# Side-chain replacements in a minibinder against a cyclic nucleotide-binding protein

The target was a cyclic nucleotide-binding domain-containing protein from *Paramagnetospirillum*, possibly represented here by a single domain. Its site was a largely helical surface of aliphatic and aromatic side chains, interspersed with charged residues.

Target sequence: MSTVNPEAMEAMLDRLVFQAGDIIFEEGDPSETAFIIRSGAVDIVKRNPGGDVVLVRLTAPKAFGELSLIDNSPRSAAAIAAEKTELMVITAEKFKAKISGLDPFMHNWVLFLKHRILDLSSRVEE

Starting binder sequence: ETFEEFLERFADFFARAFDELLELLEEAKKEGLSPEEREVRADAFADTVYEEAREEWRRYIANNEVSPEEREQFLDFFVIMEILLSIVVRNQ

The 92-residue binder initially met the site through helices 1 and 3. All structures and binding outcomes described here were computed rather than measured. Each variant was made from, and compared with, the best design so far, termed the working design. Replacements always refer to binder positions.

## 1. Position 80

The binder was given leucine in place of Ile80, which loosened its predicted grip on the target. Ile80, on helix 3, had nestled among target Phe95, Lys98, Ile99, Leu102 and Val110, whereas the variant could not be placed reliably. Both side chains are hydrophobic and equal in size, so branching probably mattered. Ile80 was retained.

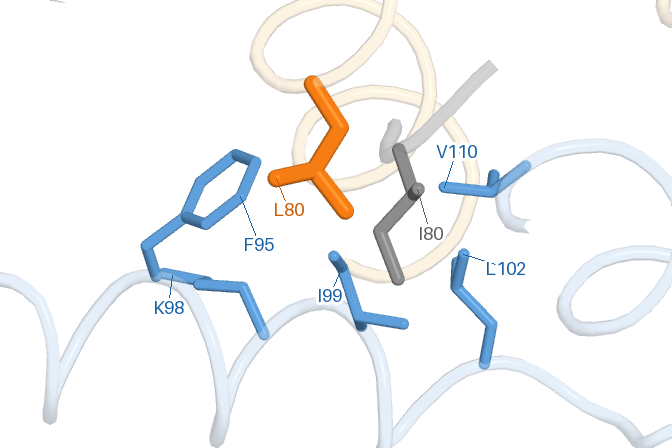
Leucine (orange) in place of binder Ile80 (gray), with target Phe95, Lys98, Ile99, Leu102 and Val110 (blue). Only one of the repeated predictions is pictured each time, with dashes for its possible hydrogen bonds; only those that persist from model to model count as bonds in the text.

## 2. Positions 15, 29 and 87

With histidine in place of Ala15, arginine in place of Lys29 and valine in place of Ile87, the complex was predicted to form more readily. On helix 1, His15 kept alanine's contact with target Trp109 and also reached Phe112 and Leu113, while position 29 made no lasting contact before or after. On helix 3, Val87 lay against target Glu66, Leu67 and Ile70, as isoleucine had. Binder Phe18 gained contact with target Arg116, and binder Asn91 with target Leu67.

The broader face of histidine may have helped, but no replacement was tested alone. All three entered the working design.

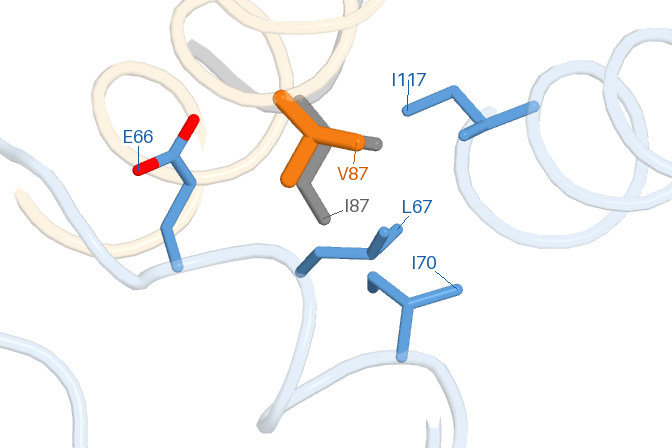
Valine in place of Ile87, with target Glu66, Leu67, Ile70 and Ile117 and the earlier binder superposed on the new pose.

## 3. Positions 22, 47 and 77

A variant with asparagine in place of Leu22, tyrosine in place of Asp47 and leucine in place of Phe77 was expected to bind more loosely than the working design. Asn22 only grazed target Leu120, on which leucine had rested, and Tyr47 forfeited a salt bridge from helix 2 to target Lys62. Leu77 kept target Leu102 and Met106 but no longer reached Trp109 or Val110.

The binder also shifted, trading several other contacts. Reduced nonpolar burial and the lost charge pair could each have contributed, and the variant was discarded.

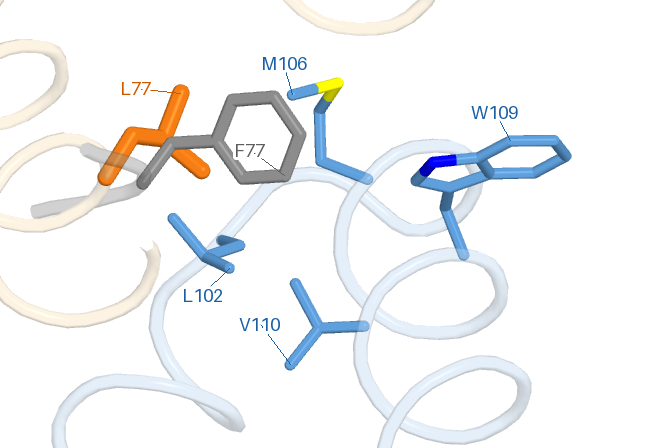
Leucine in place of Phe77, with target Leu102, Met106, Trp109 and Val110.

## 4. Position 79

Following the introduction of phenylalanine in place of Val79, the modelled complex was far more stable. Valine, on helix 3, had merely brushed target Met9 and Ile36, whereas the ring settled against target Ile36 and Ile90, presumably filling underused hydrophobic space. Binder Phe3, Leu7 and Glu39 gained contacts with target Met106, Phe105 and Val56, respectively, while binder Ile83 left target Leu69. Phe79 was carried forward.

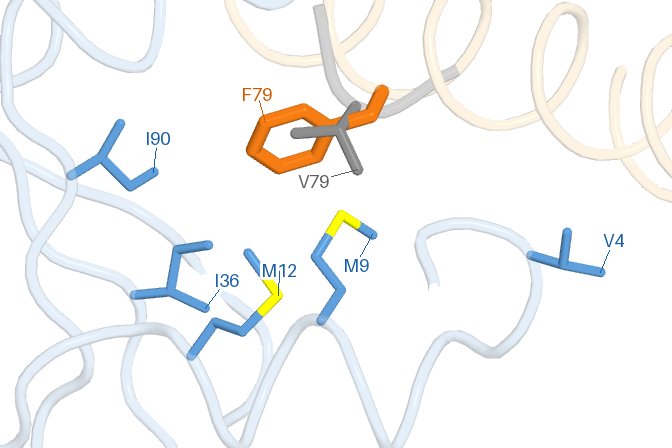
Phenylalanine in place of Val79, with target Val4, Met9, Met12, Ile36 and Ile90.

## 5. Position 39

Isoleucine in place of Glu39 left predicted affinity about unchanged. Either side chain on helix 2 rested against target Val56, suggesting that this contact gained little from a more hydrophobic partner. Glu39 was kept.

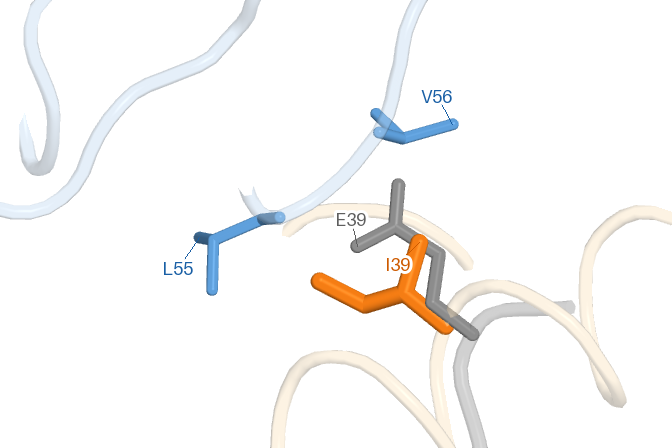
Isoleucine in place of Glu39, with target Leu55 and Val56.

## 6. Position 84

In the variant with alanine in place of Leu84, computed binding was far weaker than in the working design. Leucine had extended from helix 3 to target Leu113 and Ile117, and no dependable bound arrangement emerged without it. A methyl group was probably too short to cover this nonpolar patch. Leu84 stayed.

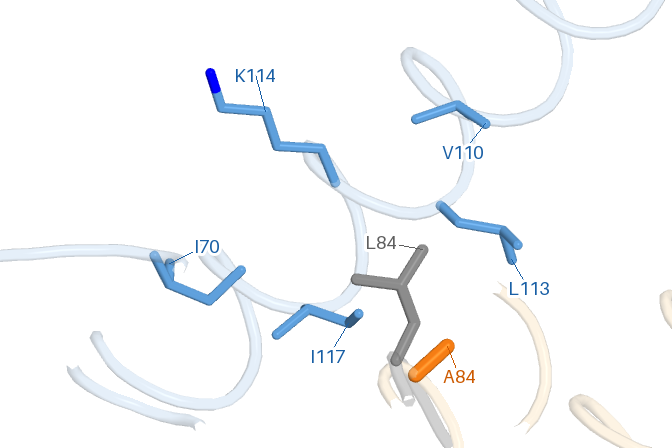
Alanine in place of Leu84, with target Ile70, Val110, Leu113, Lys114 and Ile117.

## 7. Position 36, phenylalanine

The binder received phenylalanine in place of Glu36, and its predicted grip stayed much as it was. Glutamate, on helix 2, had lain against target Leu55, which the ring only skimmed, and binder Glu39 lost contact with target Val56. The aromatic group apparently found no pocket and was not adopted.

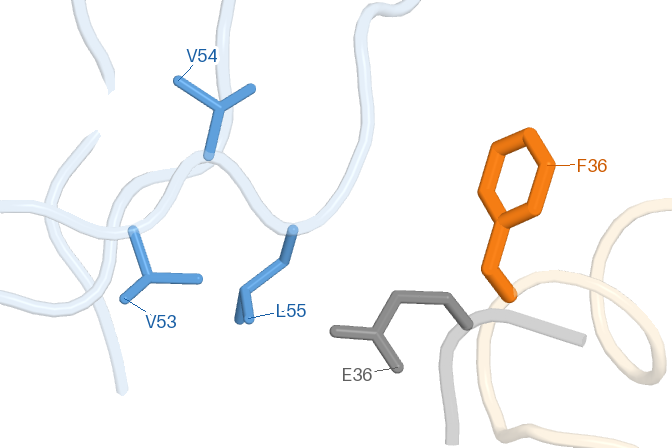
Phenylalanine in place of Glu36, with target Val53, Val54 and Leu55.

## 8. Position 36, aspartate

With aspartate in place of Glu36, the complex was predicted to form about as readily. The shorter acid no longer held contact with target Leu55, and binder Phe3 and Glu39 parted from target Met106 and Val56, respectively. Together with the phenylalanine result, this suggested that position 36 contributed little. The working design was unchanged.

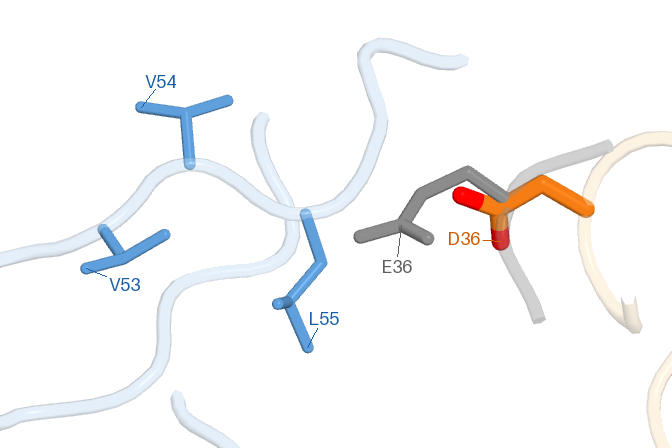
Aspartate in place of Glu36, with target Val53, Val54 and Leu55.

## 9. Position 19

A binder with glutamine in place of Asp19 was expected to be roughly on par with the working design. The salt bridge from helix 1 to target Arg116 became a hydrogen bond, and binder Phe3 lost contact with target Met106. A neutral polar partner thus seemed sufficient for the arginine. Asp19 was retained.

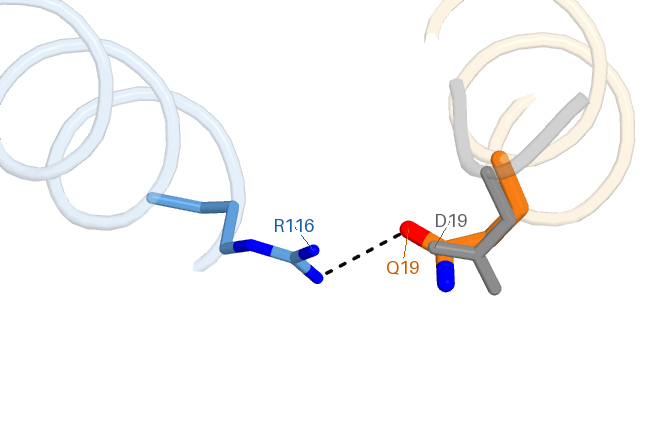
Glutamine in place of Asp19, with target Arg116.

## 10. Positions 36, 88 and 91

Following the introduction of isoleucine in place of Glu36, tryptophan in place of Val88 and isoleucine in place of Asn91, the modelled complex was far less stable. Ile36 lost target Leu55. Near the end of helix 3, Trp88 spread beyond valine's partner, target Ile117, onto Arg116 and Leu120, while loop residue 91 moved from target Leu67 to Ile117 and Ser121.

Target Glu66 gained a salt bridge with binder Arg90 but lost a backbone hydrogen bond with binder Val87. Binder Leu22 and Glu39 left target Leu120 and Val56, respectively. The bulky indole may have displaced Leu22, although its effect was not isolated. None of the replacements was kept.

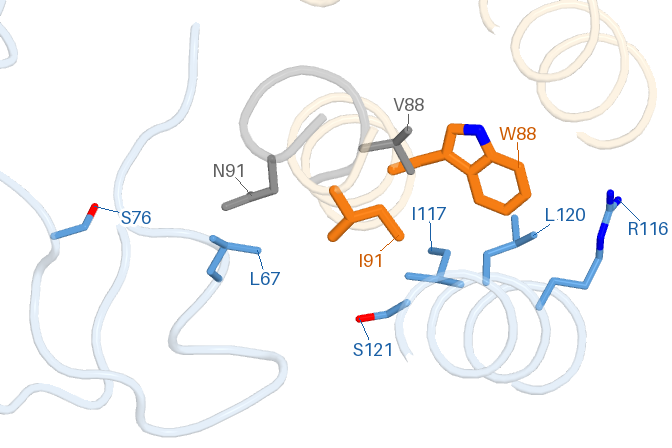
Isoleucine in place of Asn91 and tryptophan in place of Val88, with target Leu67, Arg116, Ile117, Leu120 and Ser121.

## 11. Positions 74, 84 and 86

Glutamine in place of Phe74, valine in place of Leu84 and aspartate in place of Ser86 together lowered predicted affinity sharply, leaving the binding mode uncertain. Along helix 3, Phe74 had grazed target Met106, Leu84 had covered target Leu113 and Ile117, and Ser86 had hydrogen-bonded to target Glu66. Shortening residue 84 may have hurt, as with alanine, and Asp86 may have repelled the glutamate. These effects could not be separated, and the variant was dropped.

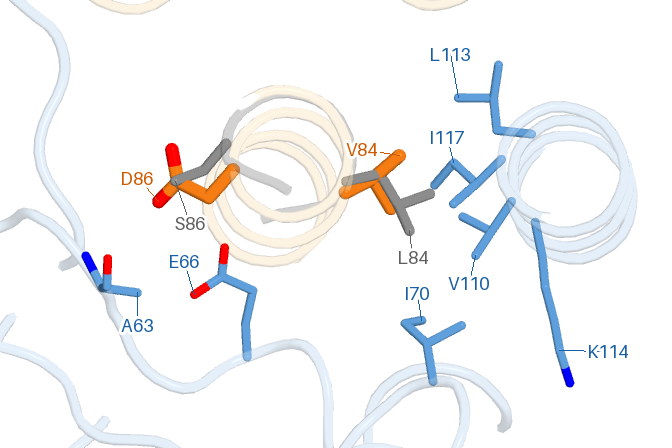
Valine in place of Leu84 and aspartate in place of Ser86, with target Glu66, Ile70, Leu113 and Ile117.

## 12. Position 72, asparagine

The binder was given asparagine in place of Glu72, which left its predicted grip essentially as it was. Neither residue, early in helix 3, engaged the target consistently, so the charge appeared dispensable. Glu72 remained.

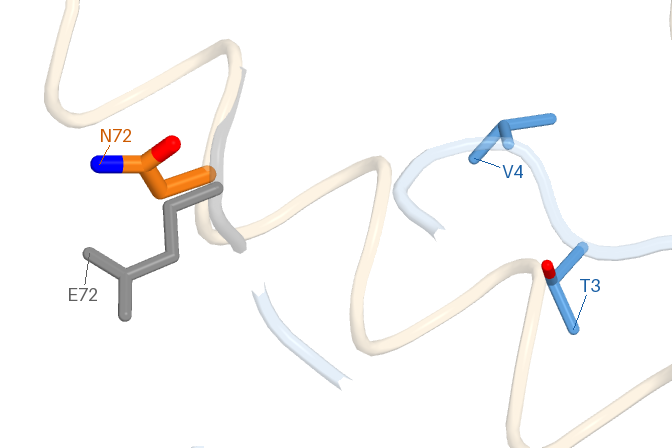
Asparagine in place of Glu72, with target Thr3 and Val4.

## 13. Position 68

With arginine in place of Pro68, the complex was predicted to form about as readily. This position near the start of helix 3 made no persistent target contact in either form, which may explain why a flexible cation could stand in for a rigid ring. Pro68 was kept.

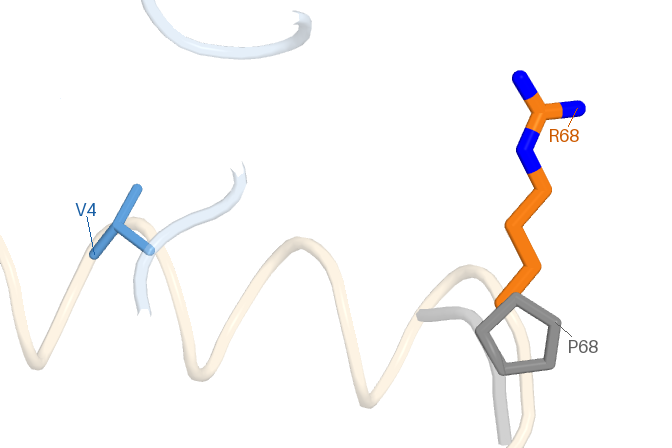
Arginine in place of Pro68, with target Val4.

## 14. Position 72, aspartate

A variant with aspartate in place of Glu72 was expected to bind about as tightly as the working design. Like glutamate and asparagine, aspartate found no regular partner on the target, consistent with a tolerant position. It was not adopted.

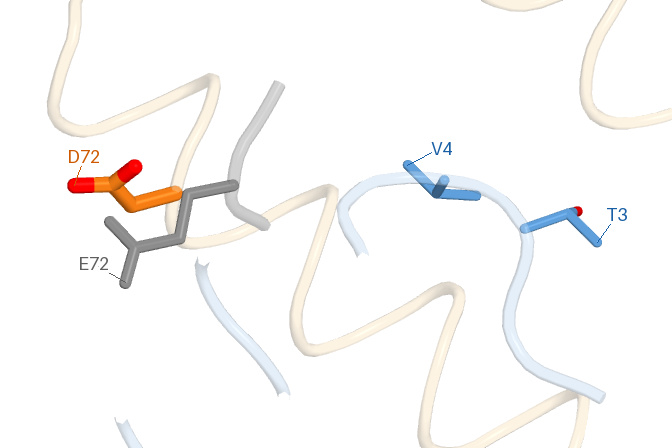
Aspartate in place of Glu72, with target Thr3 and Val4.

## 15. Position 90

Following the introduction of alanine in place of Arg90, the modelled complex was less stable. At the end of helix 3, arginine had lain along target Leu58 and Glu66, despite the nearby positive charge of target Lys62. Alanine scarcely reached Glu66. The lost packing apparently outweighed any relief from repulsion, and Arg90 stayed.

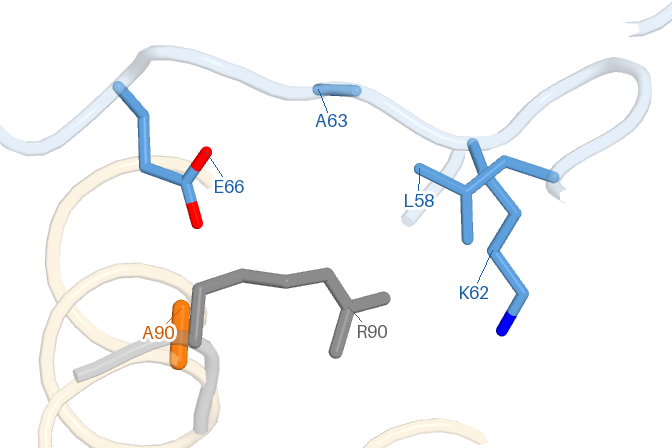
Alanine in place of Arg90, with target Leu58, Lys62, Ala63 and Glu66.

## 16. Position 77

Proline in place of Phe77 greatly lowered predicted affinity. The aromatic ring had joined target Leu102, Met106, Trp109 and Val110, and the variant yielded no trustworthy complex. Proline lacks both that broad surface and a backbone amide hydrogen, so it may have distorted helix 3 as well as vacating the pocket. Phe77 was retained.

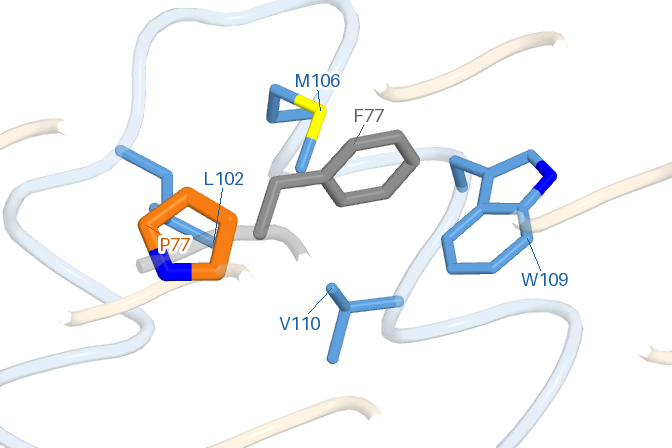
Proline in place of Phe77, with target Leu102, Met106, Trp109 and Val110.

## 17. Position 18

In the variant with leucine in place of Phe18, computed binding was stronger than in the working design. This helix 1 residue kept target Leu113 and exchanged Ile117 for Arg116. Binder His15 gained a backbone hydrogen bond with target Arg116, and binder Tyr50 and Met81 reached target Met1 and Val110, respectively.

In return, binder Glu8 left target Phe105, binder Leu84 left target Ile117, and binder Val87 lost its backbone hydrogen bond with target Glu66. The smaller side chain may have let the helices settle more favorably, although these mixed changes did not clearly explain the gain. Leu18 entered the working design.

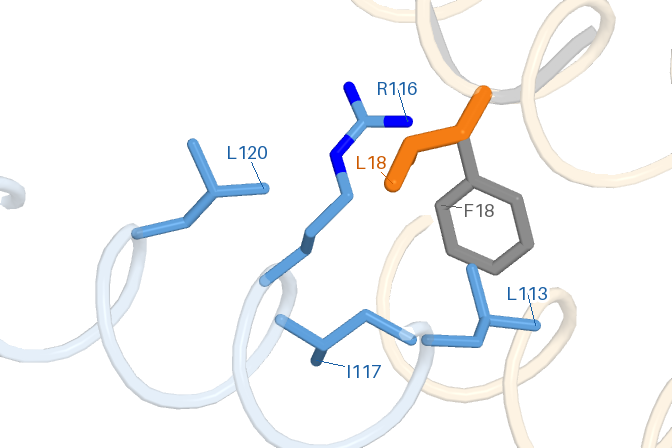
Leucine in place of Phe18, with target Leu113, Arg116, Ile117 and Leu120.

## 18. Position 75

The binder received asparagine in place of Leu75, and its predicted grip loosened. Leucine, on helix 3, had touched both Val4 and Asn5 in the target's N-terminal loop, whereas asparagine kept only Val4. Binder Glu8 regained target Phe105, but the backbone hydrogen bond between binder His15 and target Arg116 disappeared, and binder Leu18 and Tyr50 left target Leu113 and Met1, respectively. A polar amide was probably a poorer partner for the valine. Leu75 was kept.

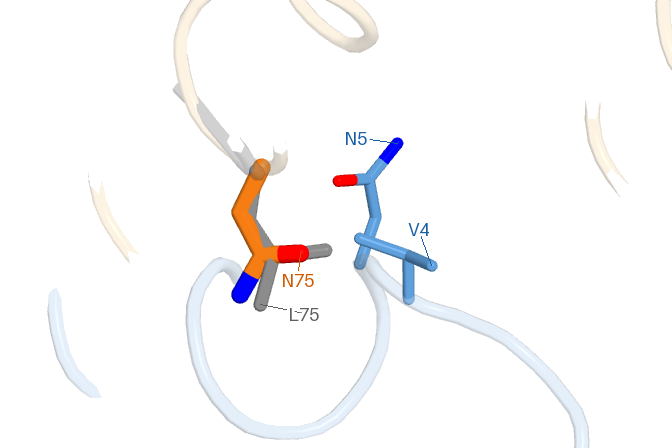
Asparagine in place of Leu75, with target Val4 and Asn5.

## 19. Position 11

With arginine in place of Ala11, the complex was predicted to form far less readily. The alanine on helix 1 had sat against target Trp109, and the variant could not be positioned with confidence. There was probably no room for a long, charged side chain beside the indole. Ala11 remained.

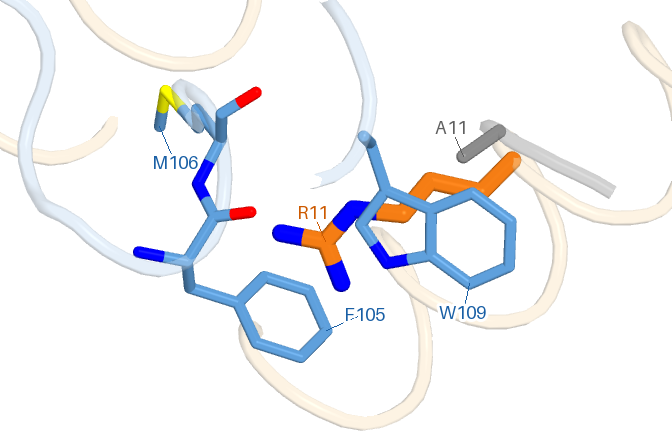
Arginine in place of Ala11, with target Phe105, Met106 and Trp109 and the variant superposed on the earlier pose.

## Final design and preferences of the target

Variant 17 was the best design overall. It carried His15, Leu18, Arg29, Phe79 and Val87, had a confidently modelled interface, and was predicted to bind far better than the starting binder.

Final binder sequence: ETFEEFLERFADFFHRALDELLELLEEARKEGLSPEEREVRADAFADTVYEEAREEWRRYIANNEVSPEEREQFLDFFFIMEILLSVVVRNQ

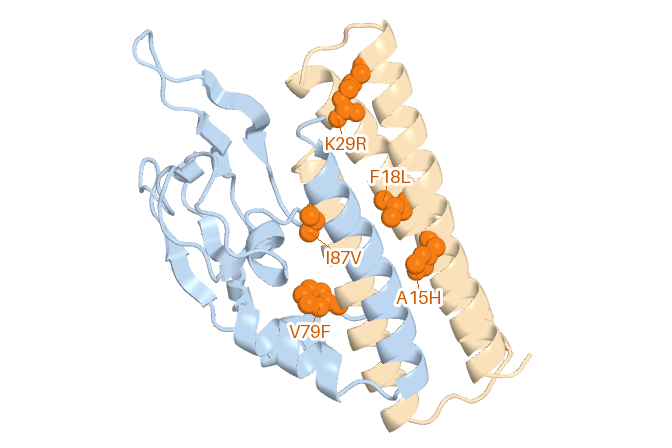
The final complex, with the target in pale blue, the binder in pale orange and side chains differing from the start as orange spheres.

The predictions favored a closely fitted hydrophobic face on binder helix 3. This meant an aromatic ring at 77 against target Met106 and Trp109, isoleucine at 80 beside target Phe95 and Ile99, and leucine's reach at 84 toward target Leu113. Phenylalanine at 79, against target Ile36, gave the largest predicted gain. Leucine at 75 and the long arginine at 90 extended this face at either end.

On helix 1, the predictions favored a small residue at 11 against target Trp109, leucine over phenylalanine at 18, and either aspartate or glutamine at 19 for target Arg116. Binder His15 and Val87 were supported only as part of a combined change. Positions 36, 39, 68 and 72 tolerated the single replacements tried but offered no gain.

The predictions disfavored bulk and charge at 11, a polar amide at 75, proline at 77, altered branching at 80 and truncation at 84 or 90. Tryptophan at 88 and an acid at 86, beside target Glu66, remained suspect, although each was examined only alongside other replacements.